An antibody Fv against a Lactobacillus DNA-packaging protein

The site on this Lactobacillus DNA-packaging protein posed a problem of mixed chemistry. Its largely helical surface set acidic side chains, which are costly to strip of water, beside nonpolar and aromatic ones, so a binder had to accommodate both within a small area. Every structure here, and every verdict on whether binding rose, fell or held, came from computation rather than measurement.

The target sequence was: MSIDDLKTKVDDVALRRAQDFFKLPPGVDESIVKMDILAARRKIMGEVGEDLDSFYDDNPIFQAAVLLDAYTHYNNRDKDSTAMIFEHPAYKNDINALKDDYRVMLELYGPDVGNDDG

The starting Fv was: VH: EVKLVESGGGLVKPGGSLKLSCAASGFSINSGLMSWVRQTPEKRLEWVVSINPAGRTHYLDSVKGRFTVSRDNARNILYLQMTSLRSEDTAMYFCARRGLFKGPSPYESDVWGAGTSVTVSS VL: DVLMTQTPLSLPVSLGDQASISCRSSQTLQLSSGLSSLDWFLQKPGQSPKLLIYKISNRFSGVPDRFSGSGSGTDFTLKISRVEAEDLGVYYCFQQLLIPLTFGGGTKLEIK

Predicted complex (target, then binder):
Amino acid sequence: MSIDDLKTKVDDVALRRAQDFFKLPPGVDESIVKMDILAARRKIMGEVGEDLDSFYDDNPIFQAAVLLDAYTHYNNRDKDSTAMIFEHPAYKNDINALKDDYRVMLELYGPDVGNDDG
Amino acid sequence: EVKLVESGGGLVKPGGSLKLSCAASGFSINSGLMSWVRQTPEKRLEWVVSINPAGRTHYLDSVKGRFTVSRDNARNILYLQMTSLRSEDTAMYFCARRGLFKGPSPYESDVWGAGTSVTVSS
Amino acid sequence: DVLMTQTPLSLPVSLGDQASISCRSSQTLQLSSGLSSLDWFLQKPGQSPKLLIYKISNRFSGVPDRFSGSGSGTDFTLKISRVEAEDLGVYYCFQQLLIPLTFGGGTKLEIK
């Protein structure tokens, strides 16, 4: 999926995965779950990077981080101002691992936004 | 239709120089990772150098300082300037558009030229 | 440097047989985020290499479904479910996560 697709589209596989993770019956809260998935993807990709298409494809660490963040918002919607994922060391570790890999891959494959390297 | 055509290979003596060209059509050479890959007479494939869309380069250690990749975006041509050539540089040199990240983006294209032969011999 | 070791070096088969080619890397091809990648190329006689499989198990556009890739970490496999005459050539595995980018030594698929 392109970065734009990840920001705008939730396919049935991703929706079903999230519903299973949330332990929701089929068809329950689909639009809310989709909104939480999209918000989580935008947040995580904004933190990690958005200049490498397909970087997030088939990435289980990205999938897990998205599910954790989306679930937090789904369960704590009325507490969003204080419901940070600071009680999930796995989430922080996942984000840091994604950032580390993204930096290496950007160096080799991506645009260099910087300077006179070229 | 996407296509890569290499040229500029030939016979040279050790210590000599050659400049290889790779003309691209059907896509812009700065839209994805471009690489030179060589195949030795023993049929071993060896990555030589890559240049990414931003112009950042990475070289195989054995060619660093002797080979320089460059591109002319207006003419859509990738170059490999080779100097101080050695017998171990004897190979078929392929130009390739290559990306790690496959999907519905320019990085999903995998295009190789037919190659140009370089022979370094006394 | 990551050494890519392919076995066997030569693989004679009859048409219609299943073929299996192994690639082992000297270092894990799984990064800290779980990002993992390994590609397979086929080079037919007189041609440039052509991509068959990318990111371990994904078939490139136009590649028949009789080709499949699997594996993780340091051990990877390419399978051909029913070998056809056009599958003849040399298969290379390739890693592009660690510099220098490295190919396996090749496996020659020979018919009959």
């Amino acid at each position: 999926m392109s970065i734009d697709d990840l920001k705008t589209k939730v396919d049935d596989v991703a929706l079903r995965r999230a519903q299973d993770f949330f332990k929701l019956p089929p068809g329950v809260d689909e639009s809310i779950v989709k909104m939480d998935i999209l918000a989580a993807r935008r947040k995580i990709m904004g933190e990690v990077g958005e200049d490498l298409d397909s970087f997030y494809d088939d990435n289980p660490i990205f999938q897990a981080a998205v599910l954790l963040d989306a679930y937090t918002h789904y369960n704590n919607r009325d507490k969003d101002s204080t419901a940070m994922i600071f009680e999930h060391p796995a989430y922080k570790n996942d984000i840091n691992a994604l950032k580390d890999d993204y930096r290496v891959m950007l160096e080799l494959y991506g645009p260099d936004v910087g300077n006179d390297d070229g | 239709e996407v296509k890569l055509v290499e040229s500029g290979g030939g016979l040279v003596k050790p210590g000599g120089s050659l400049k290889l060209s790779c003309a691209a059509s059907g896509f812009s050479i700065n839209s994805g990772l471009m690489s030179w890959v060589r195949q030795t007479p023993e049929k071993r494939l060896e990555w030589v150098v890559s240049i990414n869309p931003a112009g950042r380069t990475h070289y195989l250690d054995s060619v660093k300082g002797r080979f320089t990749v460059s591109r002319d975006n207006a003419r859509n041509i990738l170059y490999l300037q080779m100097t101080s050539l050695r017998s171990e540089d004897t190979a078929m040199y392929f130009c390739a558009r290559r990306g790690l990240f496959k999907g519905p983006s320019p990085y999903e294209s995998d295009v190789w030229g037919a190659g140009t032969s370089v022979t370094v011999s006394s | 440097d990551v050494l890519m070791t392919q076995t066997p070096l030569s693989l004679p088969v009859s048409l219609g047989d299943q073929a299996s080619i192994s690639c082992r890397s000297s270092q894990t091809l799984q990064l800290s985020s779980g990002l993992s990648s390994l590609d397979w190329f086929l080079q037919k006689p007189g041609q440039s290499p052509k991509l068959l499989i990318y990111k371990i198990s994904n078939r490139f556009s136009g590649v028949p479904d009789r080709f499949s890739g699997s594996g993780s970490g340091t051990d990877f496999t390419l399978k051909i479910s029913r070998v056809e005459a056009e599958d003849l050539g040399v298969y290379y595995c390739f890693q592009q996560l660690l510099i220098p980018l490295t190919f396996g030594g090749g496996t020659k698929l020979e018919i009959k």

Numbering runs sequentially along each chain, and binder residues are marked heavy or light. In the starting model, heavy L33, L100 and F101 gathered around target Y109, and heavy R56 formed a salt bridge with target E107. Light L31 and S33 met target D101, while light L35 and L97 lay against target M105. The starting design served as the initial running best.

In trial 1, heavy G99A + light L31N was predicted to diminish binding. Heavy position 99 made no stable target contact in either form, and the asparagine touched target D101 as the leucine had. Heavy P53 newly reached target P111. These contacts did not explain the decline.

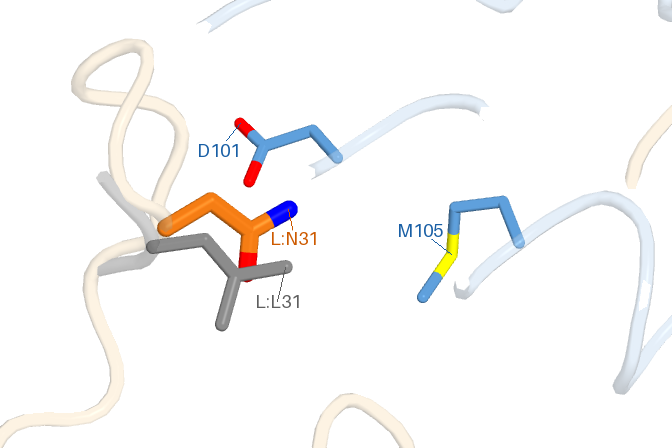
Light L31N near target D101 and M105, with the old side chain gray, the new one orange and target residues blue. Dashes in these pictures mark polar contacts in a single prediction; the description keeps to bonds found in a majority of the models.

Trial 2, heavy N52V + light L31N, was far inferior by the score, and the complex could not be placed reliably. Heavy N52, in CDR-H2, had hydrogen-bonded to the target E107 backbone and touched target Y109 and G110. Short, branched valine may have lost that bond without offering enough packing in return.

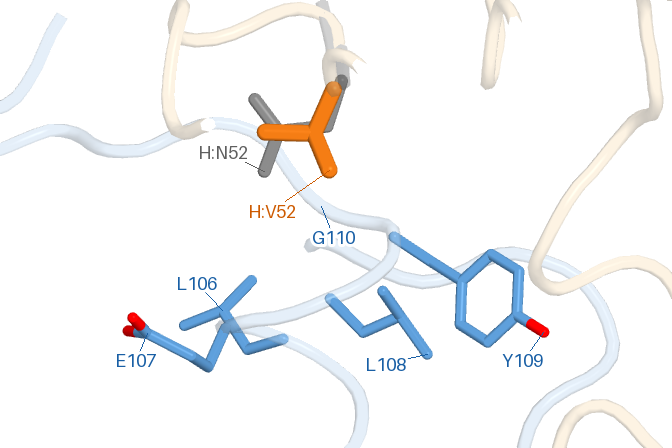
Heavy N52V, laid onto the earlier pose, near target E107, Y109 and G110.

Heavy A54P + light L31V, in trial 3, was predicted to be strongly deleterious and left the binding mode uncertain. Heavy A54 had only grazed target P111. Proline may have constrained CDR-H2, or valine may have been too short for the place of light L31 beside target D101.

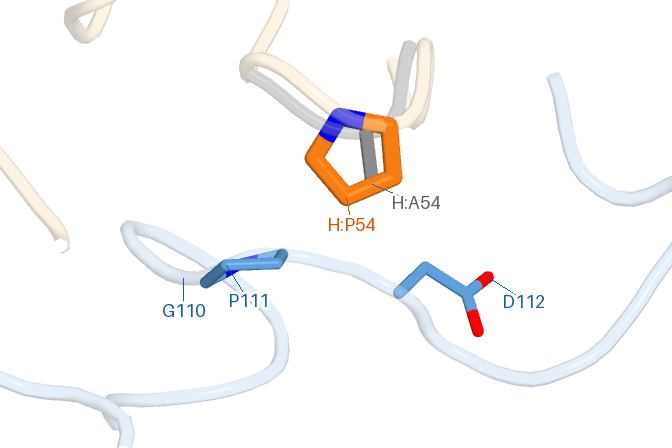
Heavy A54P, laid onto the earlier pose, near target G110, P111 and D112.

Trial 4 combined heavy Y107S + light L31V and was predicted to diminish binding sharply, again without a dependable model. Heavy Y107 had scarcely reached target Y109, although its ring may have supported CDR-H3. The recurring valine was also suspect, but was never tested alone.

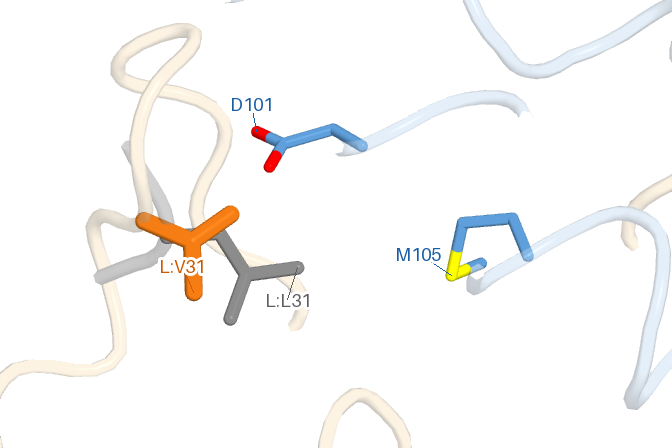
Light L31V near target D101 and M105.

The changes of trial 5, heavy F101I + light L35S, proved far inferior by the score, with no trustworthy arrangement. Heavy F101 had spread across target L52, S54, F55, M105 and Y109, and light L35 had also covered M105. Losing both a flat ring and a leucine plausibly stripped this patch of nonpolar cover.

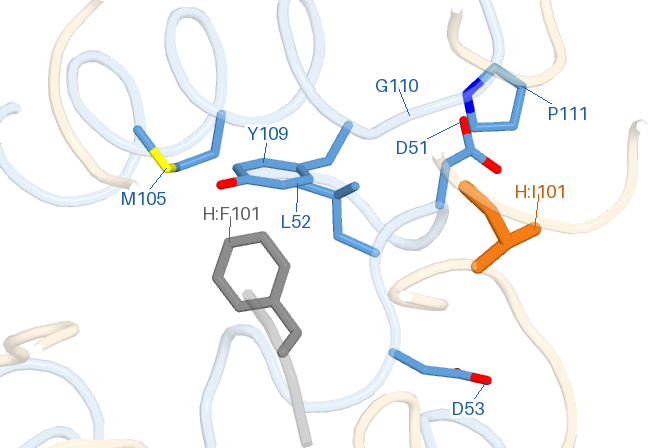
Heavy F101I, laid onto the earlier pose, near target L52, M105 and Y109.

For trial 6, heavy A54D + light L97I, the prediction was deleterious. The aspartate rested on target P111 more fully than alanine had, and isoleucine kept the contact with target M105. No loss of contact accounted for the result, though an added negative charge near target D112 may have been unfavorable.

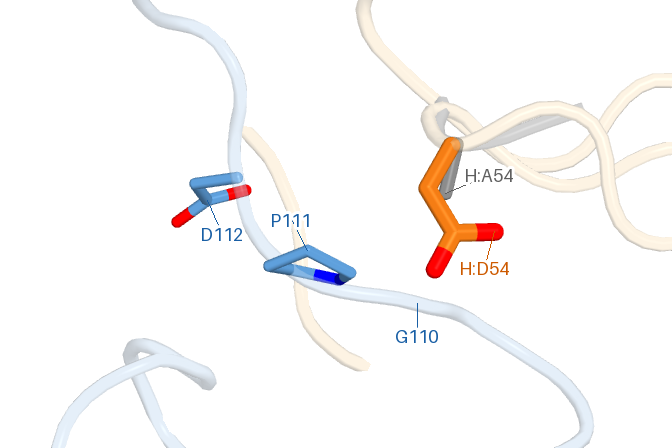
Heavy A54D near target G110, P111 and D112.

Trial 7 introduced heavy L33Y + light S32N, which was predicted to boost binding and became the running best. The tyrosine touched target Y109, as the leucine had. In CDR-L1, the serine had merely brushed target A97, D100 and D101, whereas asparagine hydrogen-bonded to the A97 backbone and, through both side chain and backbone, to D101. Its longer, neutral amide seemed well suited to this acidic helix.

The pose also shifted. Heavy R56 and H58 gained hydrogen bonds to the backbone of target P111 and E107, respectively, and light L31 reached target V104. Heavy N52 lost its bond to target E107, and heavy L100 and F101 drew away from target Y109 and L52, respectively. Neither change could be credited alone.

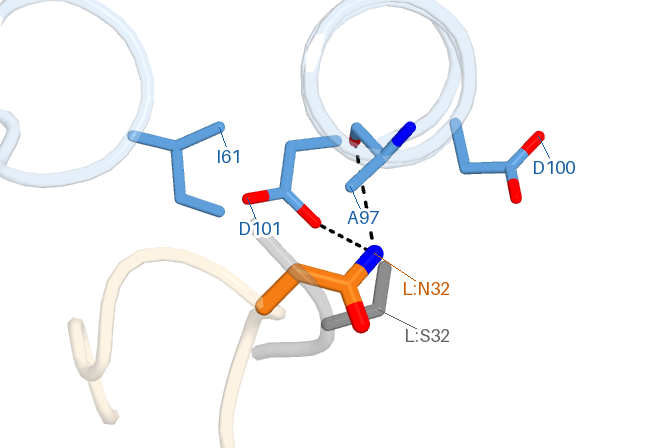
Light S32N near target A97, D100 and D101.

Against this running best, heavy G55A + light L31Y in trial 8 was predicted to be highly deleterious, and no reliable complex emerged. Light L31 had by now fitted against target D101, V104 and M105, where tyrosine may have been too bulky. Heavy G55 hardly touched target D112, but its loop may have needed glycine's flexibility.

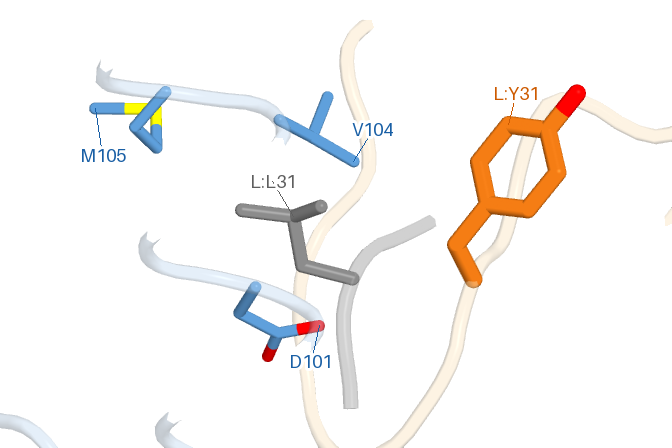
Light L31Y near target D101, V104 and M105.

In trial 9, light L31H + light I99L was far inferior by the score, its placement unresolved. Histidine put a polar ring where leucine had met the partly nonpolar helix face. Light I99 had rested on target L108, and moving its branch point could have disturbed that fit too.

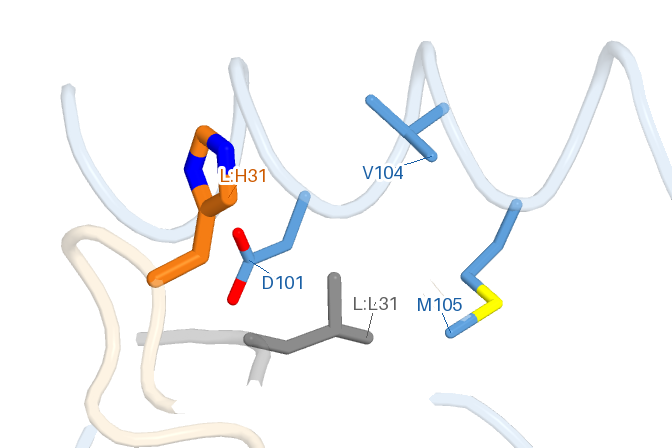
Light L31H near target D101, V104 and M105.

Binding was predicted to diminish in trial 10, with heavy L100M + light L31R. Methionine packed against target Y109, which leucine had only skimmed. Arginine formed a salt bridge with target D101 but gave up V104 and M105. As the pose shifted, heavy N52 and F101 recovered some starting contacts, while heavy N52, R56 and H58 lost bonds to the backbone of target G110, P111 and E107. The salt bridge apparently did not repay these losses.

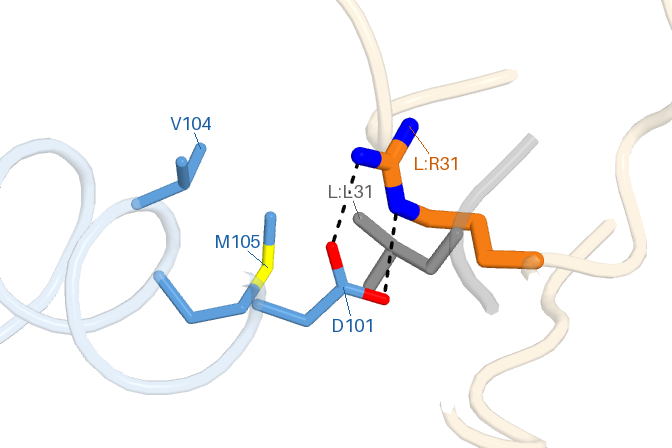
Light L31R near target D101, V104 and M105.

Trial 11, heavy F101Q + light S33W, was predicted to diminish binding greatly and yielded no credible docking. Glutamine removed the ring lying on target M105 and Y109. Light S33 had bonded to target D101 through its backbone, which tryptophan could in principle still do, but the large indole may have crowded the loop.

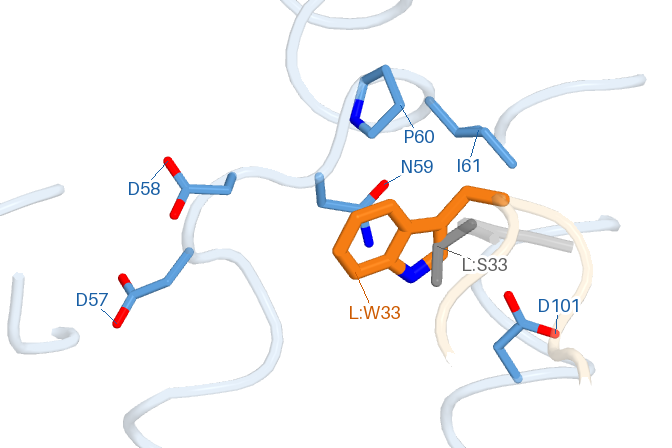
Light S33W near target N59, P60, I61 and D101.

Heavy N52F + heavy K102H, in trial 12, was superior by the score and took over as the running best. Phenylalanine traded a hydrogen bond to the target G110 backbone for packing on target Y109, perhaps supplying the reach and flat surface that valine lacked. In CDR-H3, lysine had made only glancing contact with target S54. Histidine hydrogen-bonded to that residue's side chain and backbone, packed on target S54 and M105, and bonded to target Y109 through its own backbone. A compact ring able to both pack and hydrogen-bond seemed to suit this mixed surface.

Heavy L100 regained target Y109, and heavy H58 and F101 engaged target L108. Heavy Y33 lost its contact with target Y109, and heavy H58 lost a bond to target E107. The two contributions were not separated.

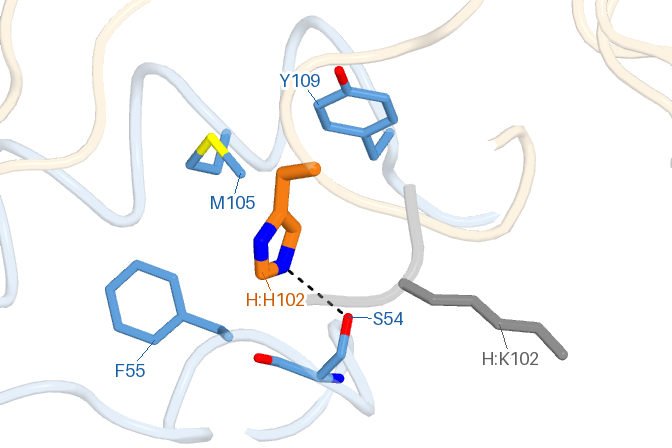
Heavy K102H near target S54, F55, M105 and Y109, with the old binder laid onto the new pose.

Trial 13 applied heavy L100M + light L31D, predicted to be severely deleterious, with no convincing pose. Heavy L100 had been packing on target Y109. Aspartate in place of light L31 probably sacrificed nonpolar contact with target V104 and M105 while setting a like charge beside target D101.

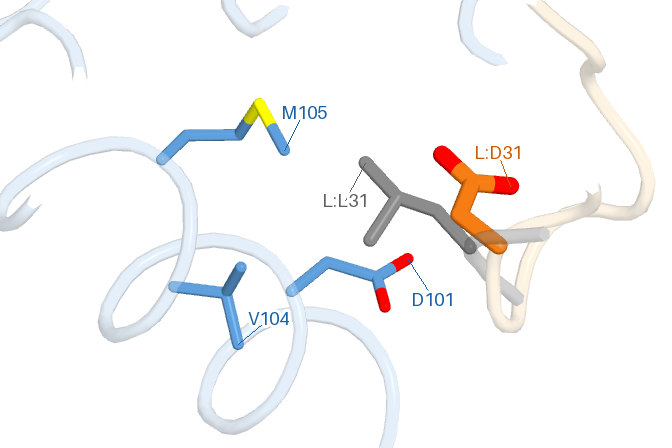
Light L31D near target D101, V104 and M105.

In trial 14, heavy H102K + light L97D was far inferior by the score, and the model was unreliable. Restoring lysine removed the ring that had engaged target S54 and M105, while aspartate put a charge where light L97 had touched nonpolar target V104. Either could have been responsible.

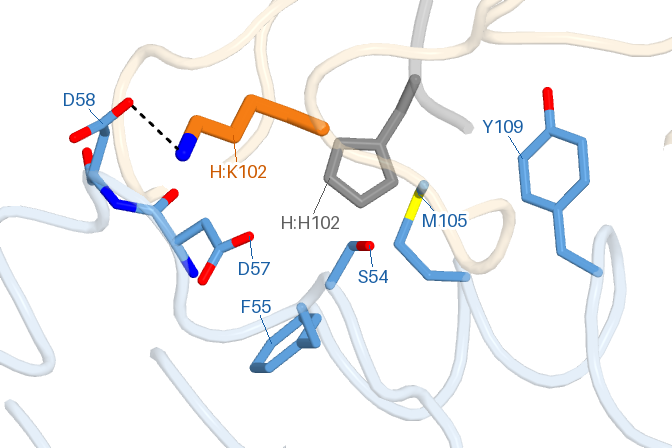
Heavy H102K near target S54, F55, M105 and Y109.

The overall best was the trial 12 design, carrying heavy L33Y + heavy N52F + heavy K102H + light S32N. It was predicted to bind far better than the start, although its interface was modelled with only moderate confidence.

Its sequence was: VH: EVKLVESGGGLVKPGGSLKLSCAASGFSINSGYMSWVRQTPEKRLEWVVSIFPAGRTHYLDSVKGRFTVSRDNARNILYLQMTSLRSEDTAMYFCARRGLFHGPSPYESDVWGAGTSVTVSS VL: DVLMTQTPLSLPVSLGDQASISCRSSQTLQLNSGLSSLDWFLQKPGQSPKLLIYKISNRFSGVPDRFSGSGSGTDFTLKISRVEAEDLGVYYCFQQLLIPLTFGGGTKLEIK

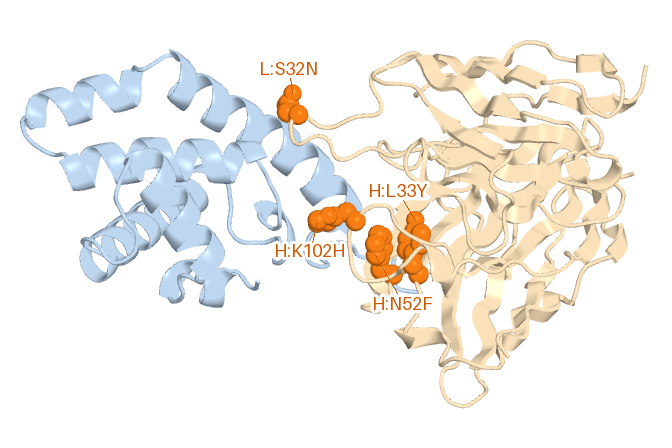
The final complex, with the target pale blue, the binder pale orange and side chains differing from the start as orange spheres.

For this target, the predictions favored aromatic and nonpolar cover over M105, L108 and Y109, supplied by heavy F52, L100 and F101 and light I99. They favored leucines at light 31 and 97 against target V104. Every variant replacing light L31 or heavy F101 fared worse, though each carried a second change. Among polar partners, they favored histidine at heavy 102 for target S54 and an amide at light 32, beside light S33, for target A97 and D101, with heavy R56 and H58 bonding to the target backbone. They argued against added carboxylates near the acidic or nonpolar patches, bulky rings at light 31 or 33, and trading nonpolar packing for a salt bridge.